Interviewer: The target is a DUF4304 domain-containing protein from Actinopolyspora: MGQAQDVLAEMLRDDVAPALRELGLKGSGKRYRLPSREYLAEIGIQSSLSSSSEWLKFTVNVSVIHRAGYKELRESRTHLPERPSPNTMYSTSCQWQQRLGKLVDGQDRWWVLDAEGESRQEVAADLVAAVRDAGLPALRARIEGAA

The starting antibody Fv is: VH: EVQLQQSGAELVKPGASVKLSCTASGFTITSRAIHWVKQRPEQGLEWIGRIYAGDGNIKYDPKFQGKATITADTSSNTAYLQLSSLTSEDTAVYYCARGIWMKYWGQGTTLTVSS VL: DIVLTQSQKFMSTSVGDRVSVTCKASQNVANLLAWYQQKPGQSPKALIYSATRRFSGVPDRFTGSGSGTDFTLTISNVQSEDLAEYFCQQIYEYPLTFGGGTKLEIK

Predicted structure:
Amino acid sequence: MGQAQDVLAEMLRDDVAPALRELGLKGSGKRYRLPSREYLAEIGIQSSLSSSSEWLKFTVNVSVIHRAGYKELRESRTHLPERPSPNTMYSTSCQWQQRLGKLVDGQDRWWVLDAEGESRQEVAADLVAAVRDAGLPALRARIEGAA
Amino acid sequence: EVQLQQSGAELVKPGASVKLSCTASGFTITSRAIHWVKQRPEQGLEWIGRIYAGDGNIKYDPKFQGKATITADTSSNTAYLQLSSLTSEDTAVYYCARGIWMKYWGQGTTLTVSS
Amino acid sequence: DIVLTQSQKFMSTSVGDRVSVTCKASQNVANLLAWYQQKPGQSPKALIYSATRRFSGVPDRFTGSGSGTDFTLTISNVQSEDLAEYFCQQIYEYPLTFGGGTKLEIK
Repeated sequence: MGQAQDVLAEMLRDDVAPALRELGLKGSGKRYRLPSREYLAEIGIQSSLSSSSEWLKFTVNVSVIHRAGYKELRESRTHLPERPSPNTMYSTSCQWQQRLGKLVDGQDRWWVLDAEGESRQEVAADLVAAVRDAGLPALRARIEGAA
Repeated sequence: EVQLQQSGAELVKPGASVKLSCTASGFTITSRAIHWVKQRPEQGLEWIGRIYAGDGNIKYDPKFQGKATITADTSSNTAYLQLSSLTSEDTAVYYCARGIWMKYWGQGTTLTVSS
Repeated sequence: DIVLTQSQKFMSTSVGDRVSVTCKASQNVANLLAWYQQKPGQSPKALIYSATRRFSGVPDRFTGSGSGTDFTLTISNVQSEDLAEYFCQQIYEYPLTFGGGTKLEIK
């Protein structure tokens, strides 16, 4: 595992996850959910495959999956995972997904970390603010508006 | 403070090889990639490649594969660019730069290939 | 390879003016674009990273904007020391590539 991936793991564990849990999300690492009986409403962190040990980039997905709809989808597509990922678009028939940057200001946004973690605190604060101010409101609107 | 000190100007004959150096201070070359960039007079900048000595990964622009060889010596905190089979097209200023955003640049090394 | 096109090779302006340098990417590079300044006889100097963020010590009259394929470096209140060549660079994918440059002349 590259040094930049270690910085990401530490930032998520120590800076991001605690702050997101205080906002009412559950989870750790690269995956957080807003509890709902009818929907799987999640924030997912997606690392780029082109990342290196010196630096990496990641983006963030906001996903709402209708649980019953996904279960029905799996019956016809048996290769699909029992626990779907917020970072994968399975079907518009049961899922809404959007990039967090698009929710914030309409821009596709990637966050960059280096192996020394020089920008770690800035990245963590910006990520938490984006989730608080755009990601969570979008999740809430989708699970409440669909009810 | 971060600094990149490059080796001095080179005057070489066509067909020869040359090895340019970039010595880092204020950081270790195992913590950030060192990039090499070519600039010919009145031309834009061309990325040649980079080395991340922390894991030994080297990447090249395909048009420089076979021409350029990038290495590093962690004991001297120095990255190297070797250019082979020199021609007049290799006459340029060569820069090293640090990190993915290339915030820090060396002063450049002028290479002149002349018969 | 991602091609970055700076359609204006030369621009002329006056002290105090506002000038914009454009950069167009051949494909989406998101916000992973940088701007550099190179004064005659000097190494490039980093101005902007992540499309819109200034490096420490860069005057606030330099502003980056854009995302995706269309990017702009805006210099407000141009000063005589802004005589330089400006170029963009993407870090979205390897090989890293630079724009062809825009030379700013101050009259």

Where does it sit?

Designer: Across target strands bearing Trp55 and Lys57, and neighboring loops. VH meets Ser53, Glu54 and the acidic Asp114, Glu116 and Glu118; VL covers Gln107 to Trp110 and reaches helical Glu122. Numbering is sequential along each chain, and residues without VH or VL are the target's. Every structure and binding effect here is computed, not measured.

Interviewer: Rate VH Ala33→Arg/Ile100→Leu as a modification.

Designer: Harmful, the prediction says. VH Ala33, in CDR-H1, rests against Glu54; arginine forms salt bridges to Glu54 and Glu116. In CDR-H3, leucine keeps the Trp55 contact and adds Glu54 and Asp114. But the pose shifts, and CDR-H2 loses contacts with Ser53 and Glu54, which may outweigh the gains.

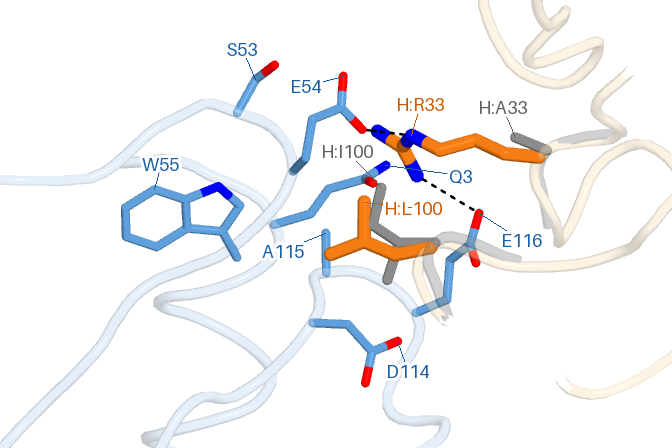
VH Ala33→Arg/Ile100→Leu near Glu54, Trp55 and Glu116, with the old binder laid onto the new pose; old side chains are gray, new ones orange and target residues blue. Throughout, dashed lines are the polar contacts of just the one model drawn; the discussion ignores those that don't recur across predictions.

Interviewer: True or false: VH Ile100→Leu/VL Asn31→Lys would cost some binding.

Designer: True, with a large predicted loss. VL Asn31, in CDR-L1, normally lies against Arg109 and hydrogen-bonds to the Trp110 backbone. Lysine might lose that bond and repel the arginine, but no reliable pose emerges to check this.

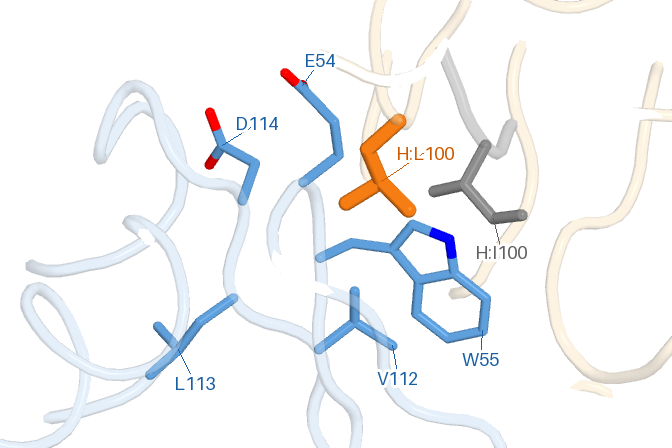
VH Ile100→Leu near Glu54, Trp55 and Val112.

Interviewer: Hypothetically, would VL Leu32→Tyr/Tyr92→Gly make binding worse or better?

Designer: Far worse, as modelled. VL Leu32 nestles against Lys57 and Trp110, while VL Tyr92, in CDR-L3, bonds to Lys57 through its backbone. The mutant's placement is uncertain; tyrosine could crowd this patch, and glycine could loosen the loop.

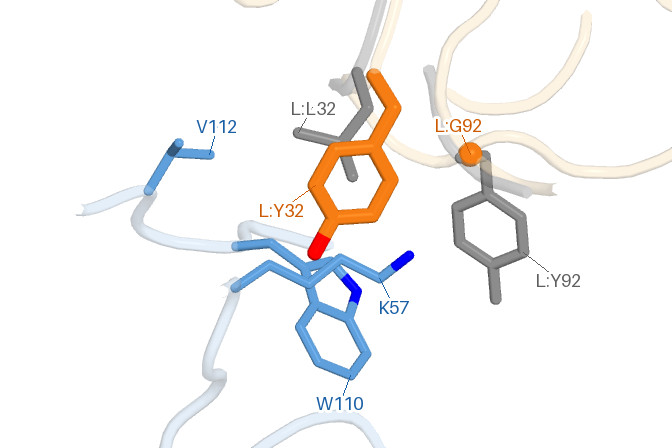
VL Leu32→Tyr/Tyr92→Gly near Lys57 and Trp110, laid onto the earlier pose.

Interviewer: Would VH Ser31→Tyr/Ile100→Leu make the binder better?

Designer: Probably not; it looks far worse, with no dependable pose. A bulky ring replaces the small CDR-H1 serine against Glu116. Leucine at VH 100 is again suspect, but it never appears alone.

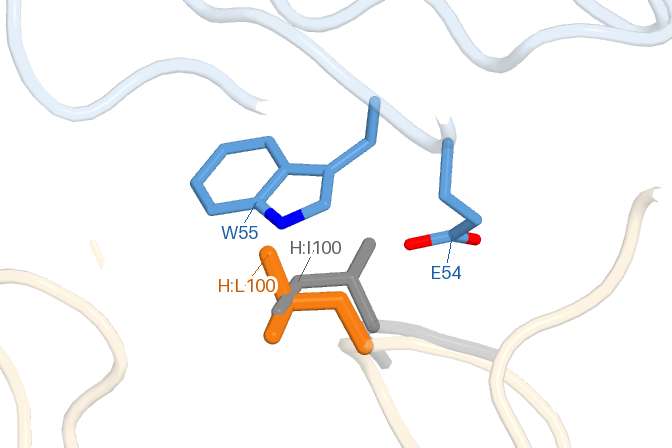
VH Ile100→Leu near Glu54 and Trp55, laid onto the earlier pose.

Interviewer: Does VH Ile100→Val/VL Tyr94→Glu make the association less stable?

Designer: No, it is predicted to become more stable. Valine, smaller but still beta-branched, stays against Trp55. VL 94, in CDR-L3, trades a hydrogen bond to Trp55 for one to Ser51. VH Asp55 and VH Asn57 also gain bonds to the backbone of Ser53 and Ser51, respectively. A closer polar fit to this serine loop may explain the gain. The pair is carried forward as the working design.

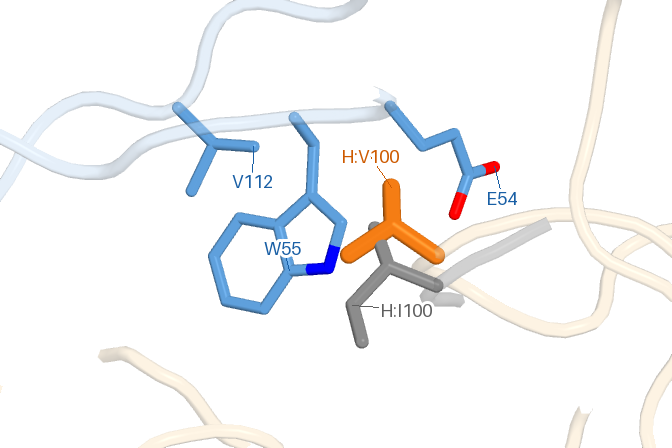
VH Ile100→Val near Glu54, Trp55 and Val112.

Interviewer: How would you rate VH Ser31→Arg/Tyr52→Gln?

Designer: Very harmful, most likely. VH 31 leaves Glu116 for Met1. VH Tyr52, in CDR-H2, bonds to Gln3 and covers Ser52 through Glu54; glutamine offers only a bond to the Ser52 backbone. The pose moves, and new polar contacts elsewhere apparently cannot offset losses that include VH Arg32's salt bridges to Asp114 and Glu118.

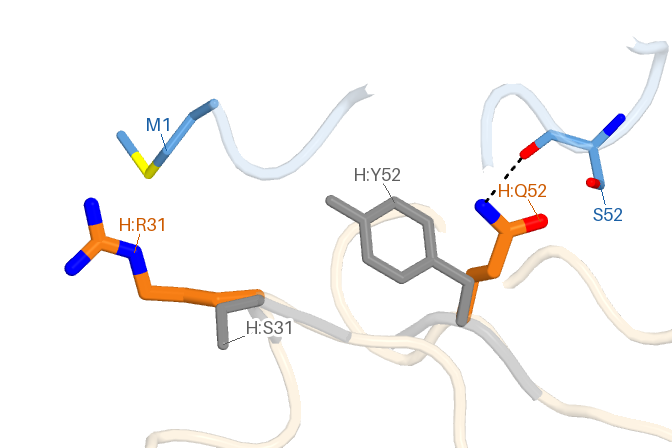
VH Ser31→Arg/Tyr52→Gln near Met1 and Ser52, with the old binder laid onto the new pose.

Interviewer: True or false: VH Asp55→Thr/VL Ala30→Trp would sacrifice binding.

Designer: True; the predicted drop is large, and the pose is unresolved. VH Asp55 hydrogen-bonds to both the side chain and backbone of Ser53, which threonine may not manage. VL Ala30 tucks against Asp108 and Trp110, where tryptophan may lack room.

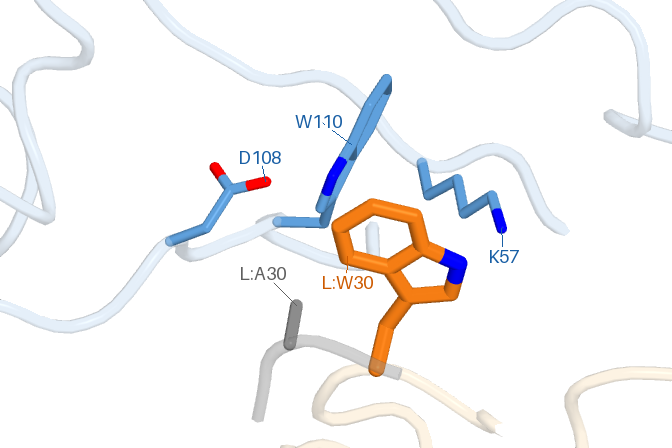
VL Ala30→Trp near Lys57, Asp108 and Trp110.

Interviewer: Would VH Ser31→Asp/Val100→Asp leave binding worse or better?

Designer: Much worse, by prediction. One carboxylate replaces the serine beside Glu116, inviting repulsion; the other replaces a nonpolar contact with Trp55. Both explanations are inferences, since the mutant has no trustworthy placement.

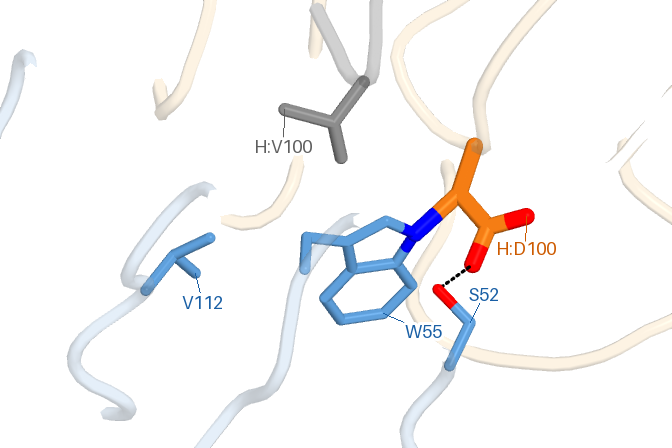
VH Val100→Asp near Ser52, Trp55 and Val112.

Interviewer: Would VH Ser31→Asp/Tyr52→Arg improve the binder?

Designer: Probably not; it looks far worse and cannot be placed reliably. Aspartate again risks repelling Glu116. Arginine might pair with Glu54, but gives up the flat ring that lies along the serine loop.

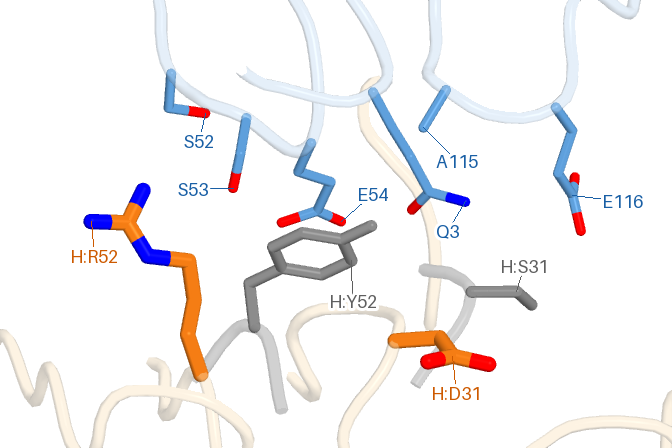
VH Ser31→Asp/Tyr52→Arg near Ser52, Ser53, Glu54 and Glu116.

Interviewer: Does VH Arg32→Asp/VL Leu32→Phe destabilize the association?

Designer: Yes, greatly, in the prediction, leaving no convincing pose. Reversing the charge at VH 32 removes the partner of Asp114 and Glu118 and presumably repels them. Phenylalanine may also be too bulky against Lys57 and Trp110.

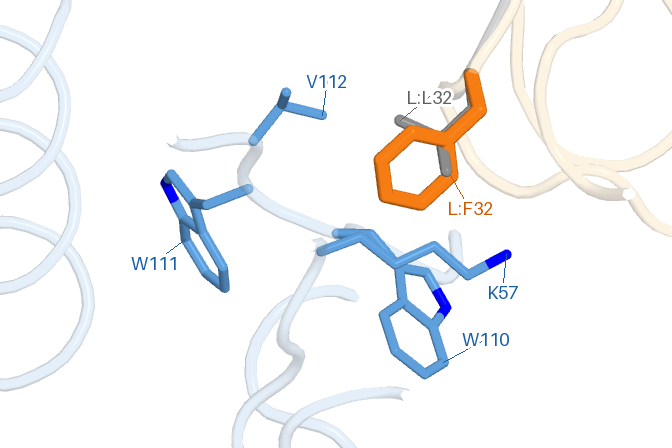
VL Leu32→Phe near Lys57, Trp110 and Val112, laid onto the earlier pose.

Interviewer: Rate VH Arg50→His/Lys59→Gln.

Designer: Beneficial, most likely. Both are in CDR-H2. VH Arg50 hydrogen-bonds to Ser51, which histidine only grazes, while glutamine settles against Ser51 where lysine has no steady contact. VL Ser67 loses a bond to the Asp108 backbone, so the contacts don't readily explain the gain. Both substitutions join the working design.

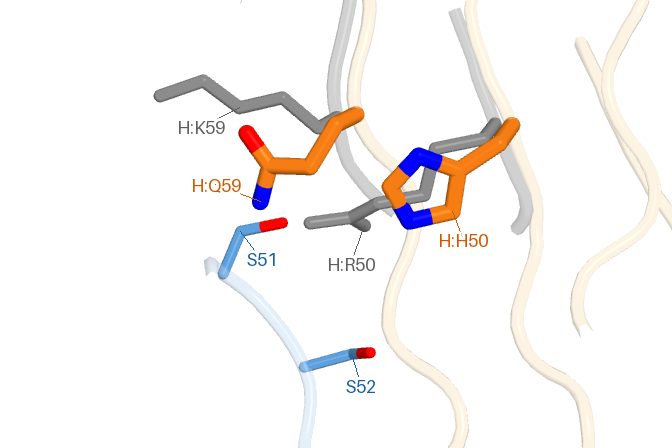
VH Arg50→His/Lys59→Gln near Ser51 and Ser52.

Interviewer: True or false: VH Ala33→Lys/VL Leu32→Glu would weaken binding.

Designer: True, and severely, according to a prediction with no settled pose. VH Ala33 now bonds to Glu54 through its backbone, an arrangement a long side chain might disturb. Glutamate could attract Lys57, but seems a poor replacement for leucine against the Trp110 ring.

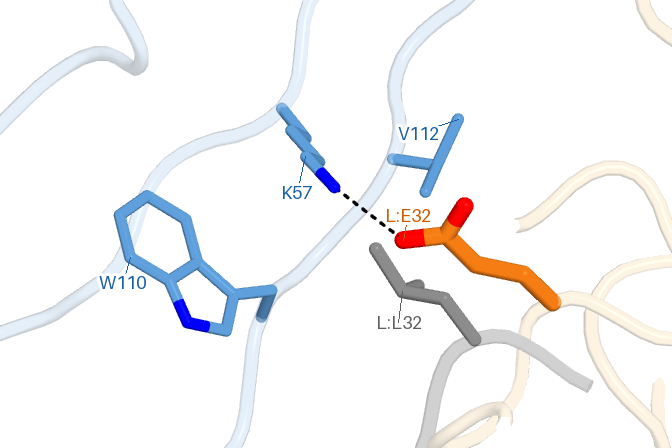
VL Leu32→Glu near Lys57, Trp110 and Val112.

Interviewer: Hypothetically, is binding worse or better with VL Thr52→Ser/Tyr92→Trp?

Designer: Better, as computed. VL 52, in CDR-L2, makes no lasting contact either way. Tryptophan at VL 92 preserves the backbone bond to Lys57 and adds packing against Lys57 and Trp110. Its broader ring is a plausible source of the gain, though it isn't tested alone. The working design takes both.

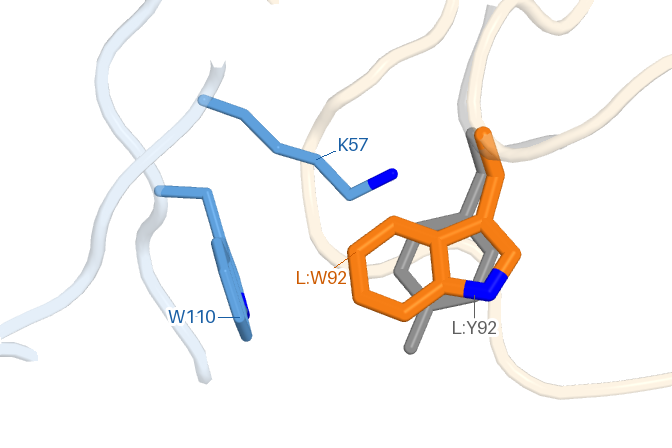
VL Tyr92→Trp near Lys57 and Trp110.

Interviewer: Would VH Ser31→Ile/VL Ile91→Met make a better binder?

Designer: Probably not; it looks worse. Methionine keeps CDR-L3's contact with Trp55, but isoleucine at VH 31 hardly reaches Glu116. The pose shifts, and although VH Tyr52 picks up Ala115 and Glu116, VH Arg32 loses its Asp114 salt bridge and VH Ala33 its Glu54 bond, perhaps the costlier changes.

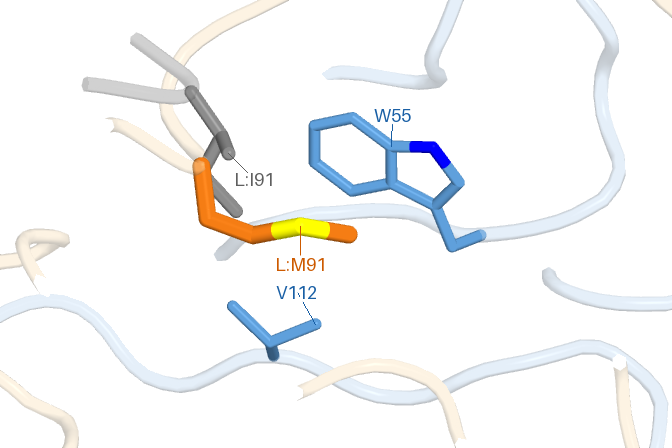
VL Ile91→Met near Trp55 and Val112.

Interviewer: Does VL Ala30→Tyr/Asn31→Tyr make the complex less stable?

Designer: Yes, far less stable in the model, with no credible pose. The original small residues fit against Asp108 to Trp110. Two rings may crowd that loop and forfeit the asparagine's bond to the Trp110 backbone.

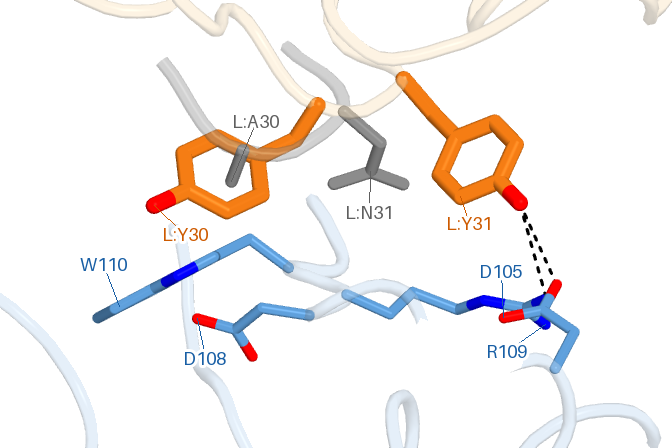
VL Ala30→Tyr/Asn31→Tyr near Asp108, Arg109 and Trp110.

Interviewer: Which design comes out best overall?

Designer: The one with VH Arg50→His/Lys59→Gln/Ile100→Val and VL Thr52→Ser/Tyr92→Trp/Tyr94→Glu. It is predicted to bind far better than the start, with a confidently modelled interface.

Its sequence is: VH: EVQLQQSGAELVKPGASVKLSCTASGFTITSRAIHWVKQRPEQGLEWIGHIYAGDGNIQYDPKFQGKATITADTSSNTAYLQLSSLTSEDTAVYYCARGVWMKYWGQGTTLTVSS VL: DIVLTQSQKFMSTSVGDRVSVTCKASQNVANLLAWYQQKPGQSPKALIYSASRRFSGVPDRFTGSGSGTDFTLTISNVQSEDLAEYFCQQIWEEPLTFGGGTKLEIK

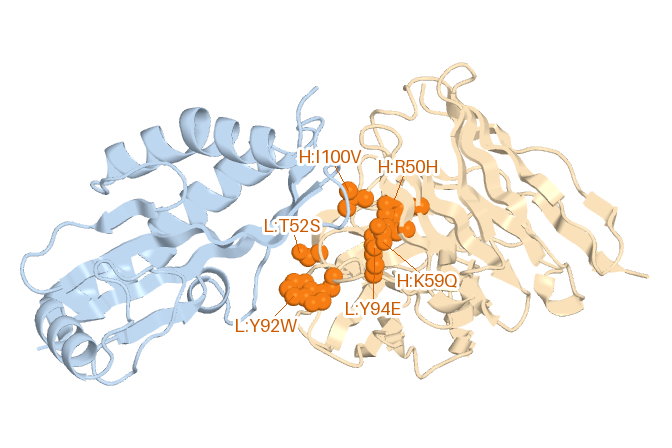
The final complex, with the target pale blue, the binder pale orange and side chains that differ from the start as orange spheres.

Interviewer: What does this target want from a binder?

Designer: Since the substitutions come in pairs, single-position lessons are tentative. The predictions favor aliphatic side chains against Trp55, from VH Val100 and VL Ile91, with VL Leu32 and the broad ring of VL Trp92 against Lys57 and Trp110. The serine loop suits polar partners, namely VH Asp55, VH Asn57, VH Gln59 and VL Glu94, alongside the VH Tyr52 ring. Positive charge fits where VH Arg32 meets Asp114 and Glu118, and VL Arg53 meets Glu122 and Asp126.

They also favor keeping VH Ser31, VH Ala33, VL Ala30 and VL Asn31 small. They argue against acids at VH 31, 32 and 100, leucine at VH 100, rings or charge at VL 32, and new salt bridges that come at the expense of the existing fit.